The binder covers an exposed strand edge on its target, a DUF3019 domain-containing protein from Paraglaciecola, along with neighboring strands and loops. All structures and binding effects here are computed estimates that only experiments could confirm.

Target: MFFKRQLIGMFLLFYGVSLSSNAQQELIGESSLLVQPNKCVALNQGRDCFAKIMVSWRQSTENDYCLFVKVVERPPLLIKCWDSVNQAQWEYEFQSAMDGHFILMEKSSDKVLASATIQVSWLYKANTRKRRWRLF

Starting minibinder: QEEYDFYISYNGGPFAKILKVEKVSDDEFILQIEIQEGNQTYYYKLRFFKEDGEWKVEQLSQSVQ

This is the structural model for those sequences.
Amino acid sequence: MFFKRQLIGMFLLFYGVSLSSNAQQELIGESSLLVQPNKCVALNQGRDCFAKIMVSWRQSTENDYCLFVKVVERPPLLIKCWDSVNQAQWEYEFQSAMDGHFILMEKSSDKVLASATIQVSWLYKANTRKRRWRLF
Amino acid sequence: QEEYDFYISYNGGPFAKILKVEKVSDDEFILQIEIQEGNQTYYYKLRFFKEDGEWKVEQLSQSVQ
């Protein structure tokens, strides 16, 4: 009798732990691509914006995946592939005068699975030329 | 948290540092930044805002140490 009552209490605690694990599993199971930071502010007008960004992604299926970056007027550039994984974190050195569009794809397919954008904006200095064009 | 959404690019190097980010609205942020140039340190307040579907940056103030 004493032994059985203690086991019931241990089972309730175990069940509570399982609830916490279920919440974490839901977050891990979602398809995602995150780029952070996602806003690059260039203080040198007309020059490339340089940013160290963390790329993080998750998929529900273990597979081979590739990440591309697309900048306007340029072909998509393959920047990284991973084999037999369902998530990754990777630091990328972004350099562009234009917005970057990140695209995650399966290696064996041309289907876009997720996308994310880093915006490039320049500081405009209106110090002497009020009729200057916007450079963004 | 908003601090992690921005990267300040100055001369391609780590010469700019974000001190504070204030969210005014979904379309407007105030950034306080520090820039080191030679032996001088400059402090800027920048307005990052969306206008006509485009994000723009303007300088609100500058000071020198």
């Amino acid at each position: 009798m004493f032994f059985k009552r203690q086991l019931i209490g241990m089972f309730l605690l175990f069940y509570g732990v399982s609830l916490s694990s279920n919440a974490q599993q839901e977050l891990i199971g979602e398809s995602s691509l995150l780029v952070q930071p996602n806003k690059c502010v260039a203080l040198n007008q007309g020059r490339d914006c340089f940013a160290k960004i963390m790329v993080s992604w998750r998929q529900s299926t273990e597979n081979d995946y590739c990440l591309f970056v697309k900048v306007v007027e340029r072909p998509p550039l393959l920047i990284k592939c991973w084999d037999s994984v369902n998530q990754a974190q990777w630091e990328y050195e972004f350099q562009s005068a234009m917005d970057g569009h990140f695209i995650l794809m399966e290696k064996s397919s041309d289907k876009v699975l997720a996308s994310a954008t880093i915006q490039v904006s320049w500081l405009y200095k209106a110090n002497t030329r009020k009729r200057r064009w916007r450079l963004f | 948290q908003e601090e992690y959404d921005f990267y300040i690019s100055y001369n391609g190097g780590p010469f700019a540092k974000i001190l504070k980010v204030e969210k005014v609205s979904d379309d407007e942020f105030i950034l306080q930044i520090e820039i080191q140039e030679g032996n001088q340190t400059y402090y800027y307040k920048l307005r990052f805002f969306k206008e006509d579907g485009e994000w723009k940056v303007e300088q609100l103030s500058q000071s020198v140490q």

Mutations are always in the binder. Each mutant is compared with the working design, the best one so far.

## Positions 9, 10 and 56

Is the mutant with S to D at position 9, Y to L at position 10 and K to V at position 56 the better binder?

Prediction: No, much worse, with no reliable pose. Binder S9 hydrogen-bonds to the backbone of target F50, Y10 rests on target L43 and N44, and K56 has no lasting contact. Aspartate may be a poor substitute for serine's hydroxyl, but the mutations cannot be judged separately.

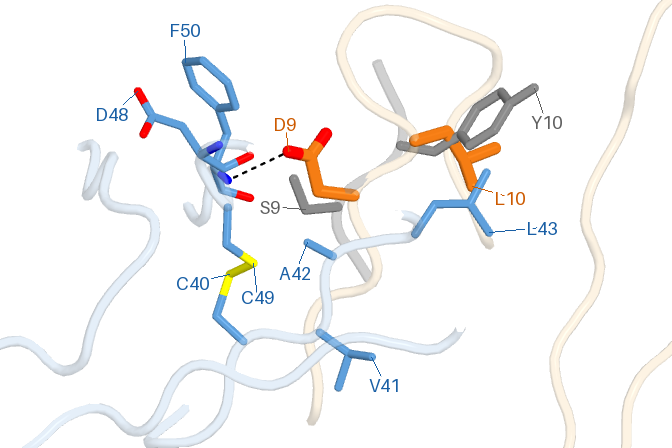
S to D at position 9 and Y to L at position 10 near target L43 and F50, with old side chains gray, new ones orange and target residues blue. These views use one predicted model apiece and draw its polar contacts as dashes; the description keeps to bonds found in a majority of the models.

## Position 7

Would Y to W at position 7 disrupt binding?

Prediction: Yes, severely, leaving no credible pose. Binder Y7 pairs its backbone with target K39 and V41 and lays its ring against target P37, F50, A51 and K52. Tryptophan is probably too broad for this spot.

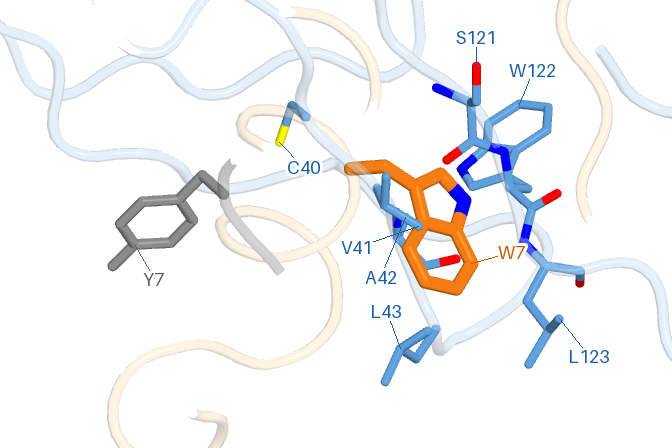
Y to W at position 7, overlaid on the earlier pose, with target V41, L43 and W122.

## Position 4

Does Y to H at position 4 help or hurt?

Prediction: Neither. Both rings lean on target Q36, suggesting that this loop position is tolerant. Binder L46 also reaches target L123, without apparent benefit, and the mutation is not kept.

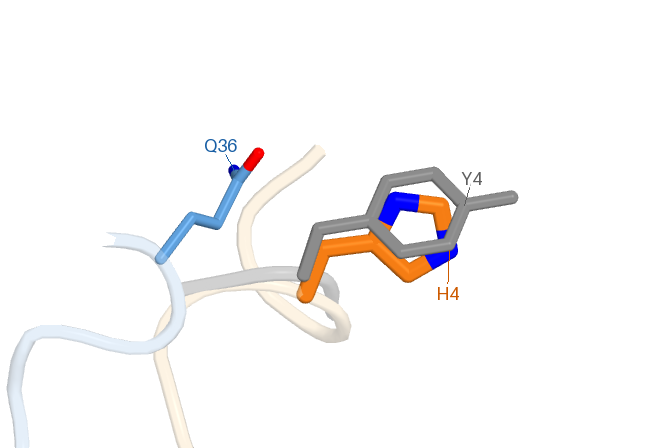
Y to H at position 4 beside target Q36.

## Position 9

Does S to A at position 9 make a better binder?

Prediction: No, a far worse one, without a dependable pose. Binder S9 sits against target C49 and F50. Alanine removes only its hydroxyl, so the hydrogen bond to that F50 backbone is probably important.

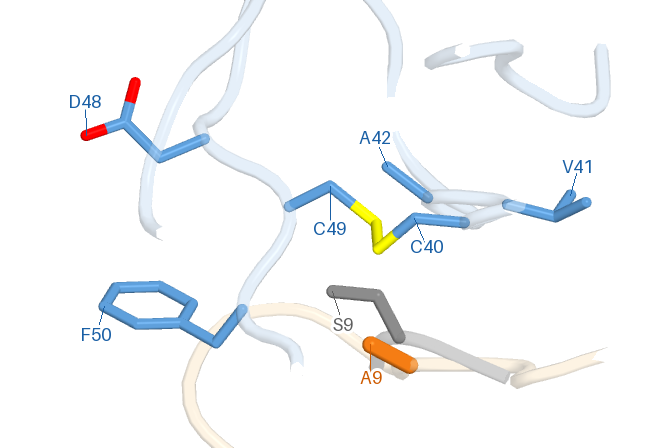
S to A at position 9 near target C49 and F50.

## Position 6

Would F to Y at position 6 disrupt binding?

Prediction: Yes, badly, and no convincing pose remains. Binder F6, in the first strand, lies against target K39. That contact does not explain why an added hydroxyl costs so much.

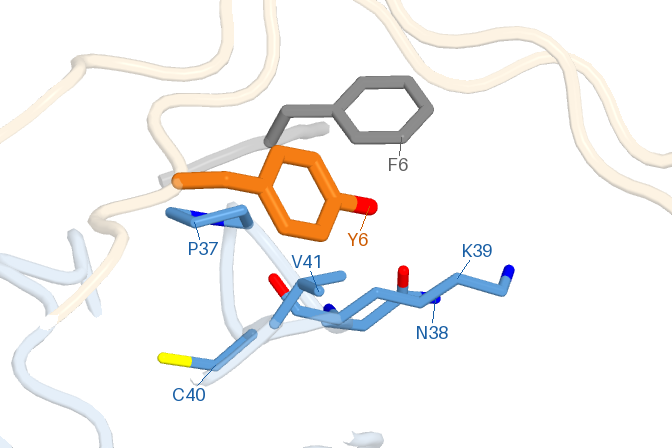
F to Y at position 6 near target P37, K39 and V41.

## Position 57

Does V to T at position 57 help or hurt?

Prediction: It helps, and this mutant becomes the working design. Binder V57, in the fifth strand, touches target V41, W122 and L123 and pairs its backbone with target Y124. Threonine keeps all but the W122 contact and adds a hydrogen bond to target S121. Its valine-like shape and polar hydroxyl seem to suit this partly polar patch.

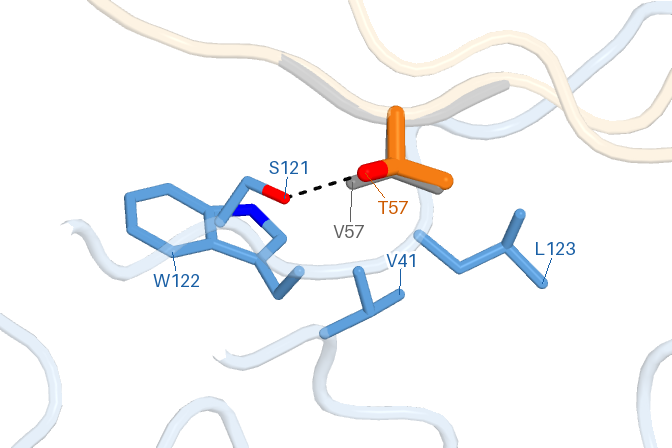
V to T at position 57 with target V41, S121 and L123, the old binder overlaid on the new pose.

## Positions 6, 7 and 58

Is binding better with F to W at position 6, Y to D at position 7 and E to M at position 58?

Prediction: No, far worse, with no trustworthy pose. Binder F6 meets target K39, Y7 covers target P37, C40, F50 and A51, and E58 only grazes target L123. Replacing the Y7 ring with a small charged group is a plausible cause, though not an isolated one.

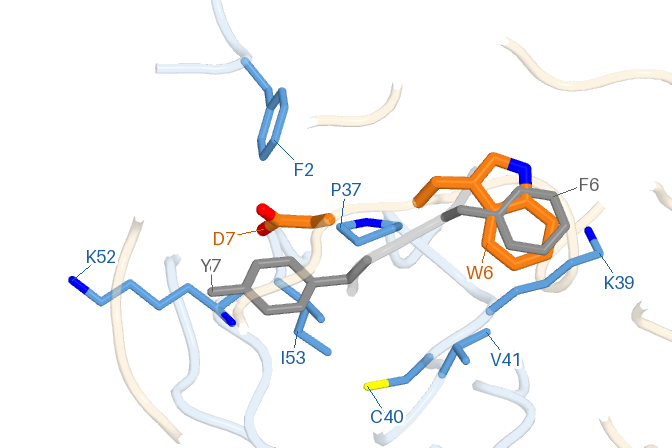
F to W at position 6 and Y to D at position 7, overlaid on the earlier pose, with target P37, K39 and V41.

## Positions 7, 9 and 35

Would Y to H at position 7, S to Q at position 9 and I to L at position 35 disrupt binding?

Prediction: Yes, it weakens, although the strands still pair. Binder H7 trades packing against target F50 for a hydrogen bond to its backbone. Binder Q9 keeps serine's bond to that backbone but loses the one to target N44. Either residue at position 35 just brushes target L43. Reduced packing around F50 may contribute to the decline.

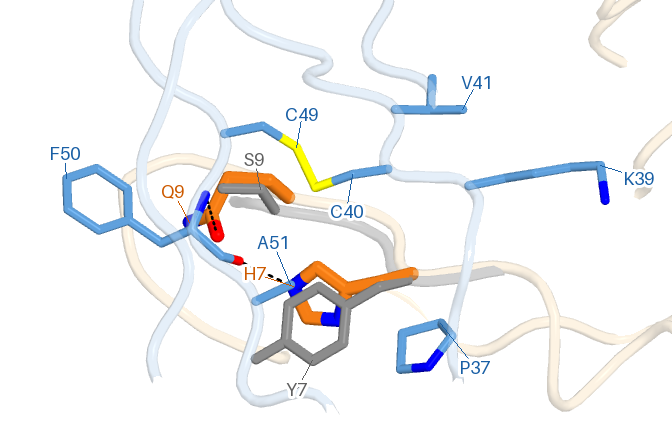
Y to H at position 7 and S to Q at position 9 near target P37, C49 and F50.

## Position 57

Does T to W at position 57 help or hurt?

Prediction: It hurts greatly, and no reliable pose emerges. Tryptophan removes the hydroxyl that bonds to target S121 and probably overfills the space by target V41 and L123.

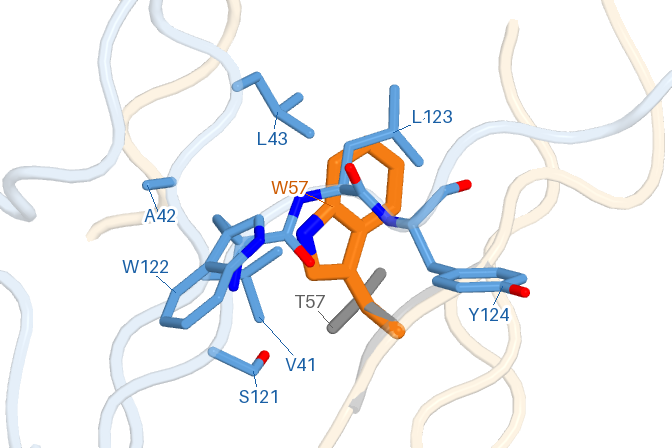
T to W at position 57, overlaid on the earlier pose, with target V41, S121 and L123.

## Position 10

Does Y to F at position 10 give the better binder?

Prediction: No, a much worse one, lacking a credible pose. In the working design, binder Y10 only skims target L43 and N44, so its contacts leave the hydroxyl's apparent importance unexplained.

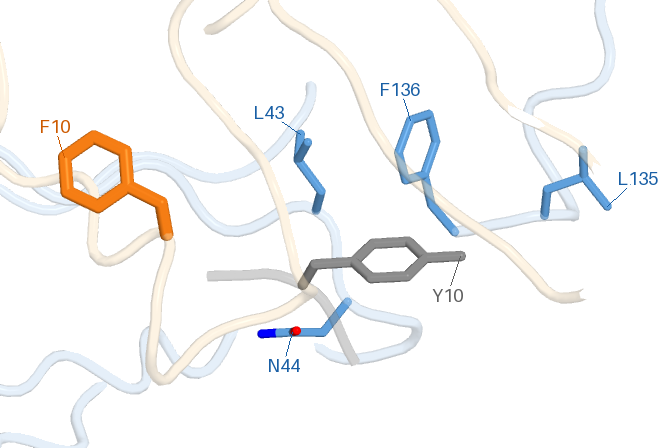
Y to F at position 10, overlaid on the earlier pose, with target L43, N44, L135 and F136.

## Positions 44, 48 and 57

Would Y to L at position 44, F to V at position 48 and T to I at position 57 disrupt binding?

Prediction: Yes, it weakens. Binder L44 gains contact with target W133, but V48 gives up phenylalanine's packing on target K39, V41 and S121. Binder I57 still touches target V41 and L123 but loses the hydrogen bonds to target S121 and Y124. Those lost bonds may matter, though the mutations act together.

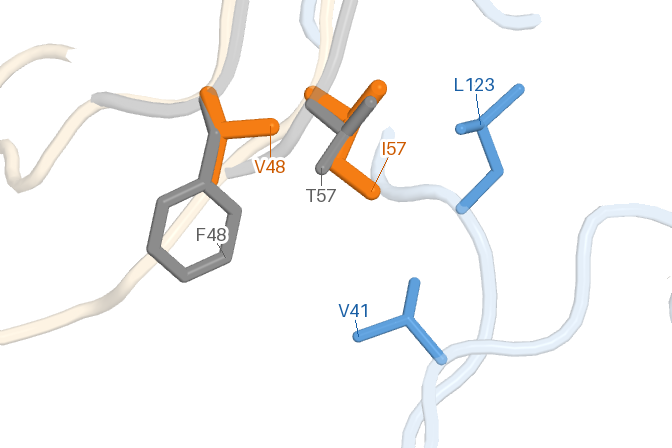
F to V at position 48 and T to I at position 57 with target V41 and L123, the old binder overlaid on the new pose.

## Position 6

With threonine at position 57, does F to Y at position 6 help or hurt?

Prediction: It again hurts badly, with no dependable pose. Binder F6 still rests on target K39, and this still offers no clear explanation.

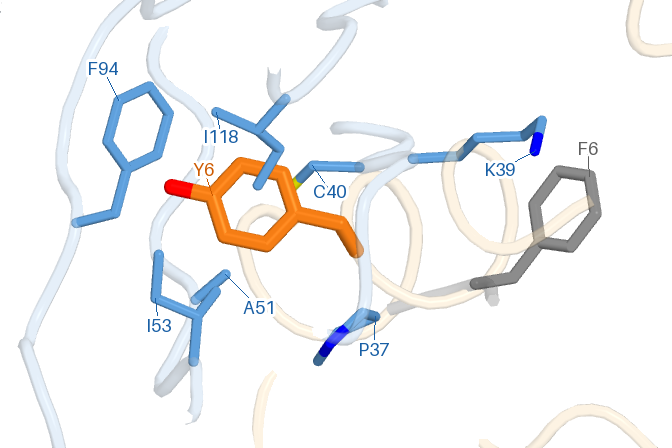
F to Y at position 6, overlaid on the earlier pose, with target P37, K39 and C40.

## Positions 7, 29 and 59

Is the mutant with Y to M at position 7, F to E at position 29 and Q to Y at position 59 the better binder?

Prediction: No, far worse. Binder M7 keeps the backbone pairing but loses tyrosine's contacts with target C40 and F50. Binder E29 replaces packing on target K39 with a salt bridge, while position 59 stays marginal near target L123. The new charge pair may not repay the loss of aromatic packing.

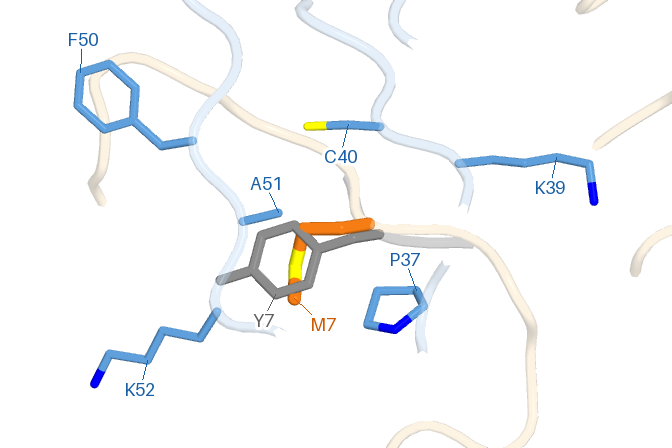
Y to M at position 7 near target P37, C40 and F50.

## Position 5

Would D to E at position 5 disrupt binding?

Prediction: Yes, severely, leaving no convincing pose. Binder D5 hydrogen-bonds to target Q36 and pairs its backbone with target N38 and K39. Glutamate keeps the charge, so its extra length is the likely problem.

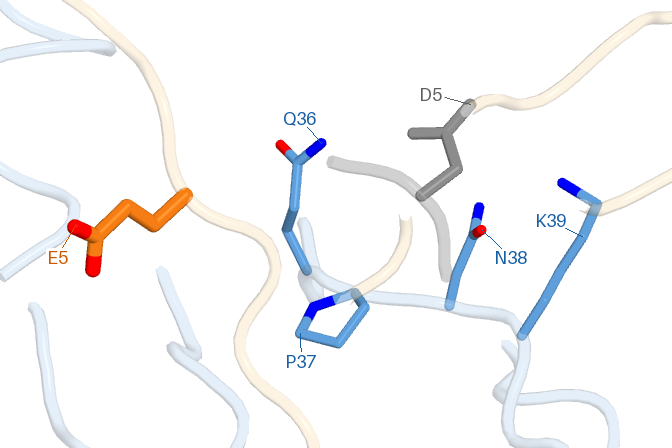
D to E at position 5, overlaid on the earlier pose, with target Q36, N38 and K39.

## Positions 5, 48 and 59

Do D to S at position 5, F to V at position 48 and Q to L at position 59 help or hurt?

Prediction: They help greatly, and all three enter the working design. Binder S5 drops the bond to target Q36 but keeps the strand pairing, nestles against target P37 and adds hydrogen bonding with target N38. Binder V48 loses most of phenylalanine's packing, and L59 only grazes target L123 and A126. Serine's close fit is a plausible source of the gain, but no mutant isolates it.

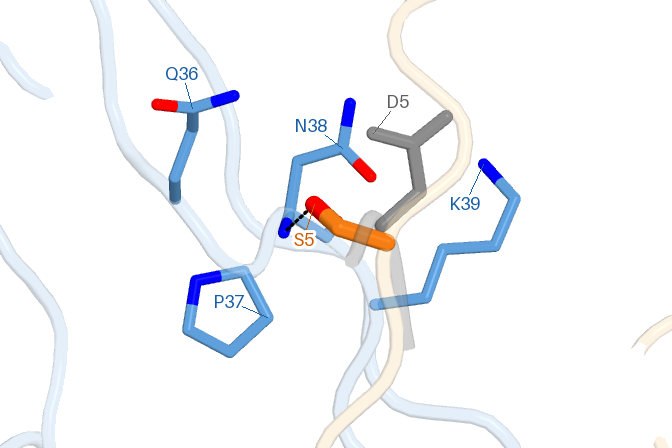
D to S at position 5 beside target Q36, P37, N38 and K39.

## Positions 3, 5 and 35

Is binding better with E to Y at position 3, S to A at position 5 and I to L at position 35?

Prediction: No, far worse, without a reliable pose. The backbone of binder E3 bonds to target N38, and I35 touches target L135. Alanine removes the S5 hydroxyl that bonds to the target N38 backbone, a likely cost, although the other mutations may contribute.

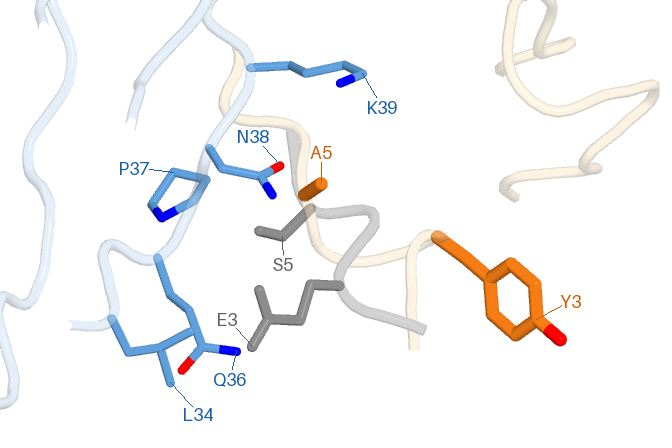
E to Y at position 3 and S to A at position 5, overlaid on the earlier pose, with target Q36, P37 and N38.

## What the target wants

The best design carries S5, V48, T57 and L59 and is predicted to bind far better than the starting one.

Final sequence: QEEYSFYISYNGGPFAKILKVEKVSDDEFILQIEIQEGNQTYYYKLRVFKEDGEWKTELLSQSVQ

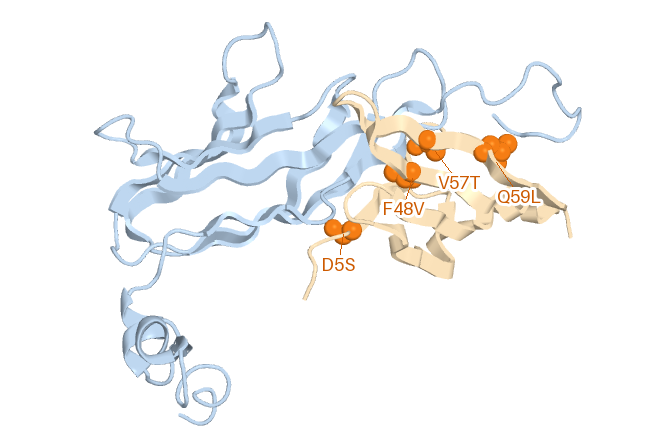
The final complex, with the target pale blue, the binder pale orange and side chains that differ from the start as orange spheres.

The predictions favor a binder whose positions 5 to 9 pair backbone to backbone with the target strand from N38 to L43. Along this stretch, they favor a short polar residue at 5, phenylalanine at 6, tyrosine at 7 to cover target P37 and F50, and serine at 9 to bond with the target F50 backbone. Tyrosine is preferred at 10, for unclear reasons, while position 4 accepts tyrosine or histidine.

A second anchor is binder position 57, where compact threonine packs against target V41 and L123 and bonds to target S121. In the final model, binder Y10, I35, Y42 and Y44 also gather around the target's hydrophobic tail of W133, L135 and F136, though the value of those contacts is not isolated.

The predictions argue against tryptophan at 7 or 57, glutamate at 5, tyrosine at 6, and removing the hydroxyl at 9 or 10. On this surface, even a conservative substitution can cost the modelled pose.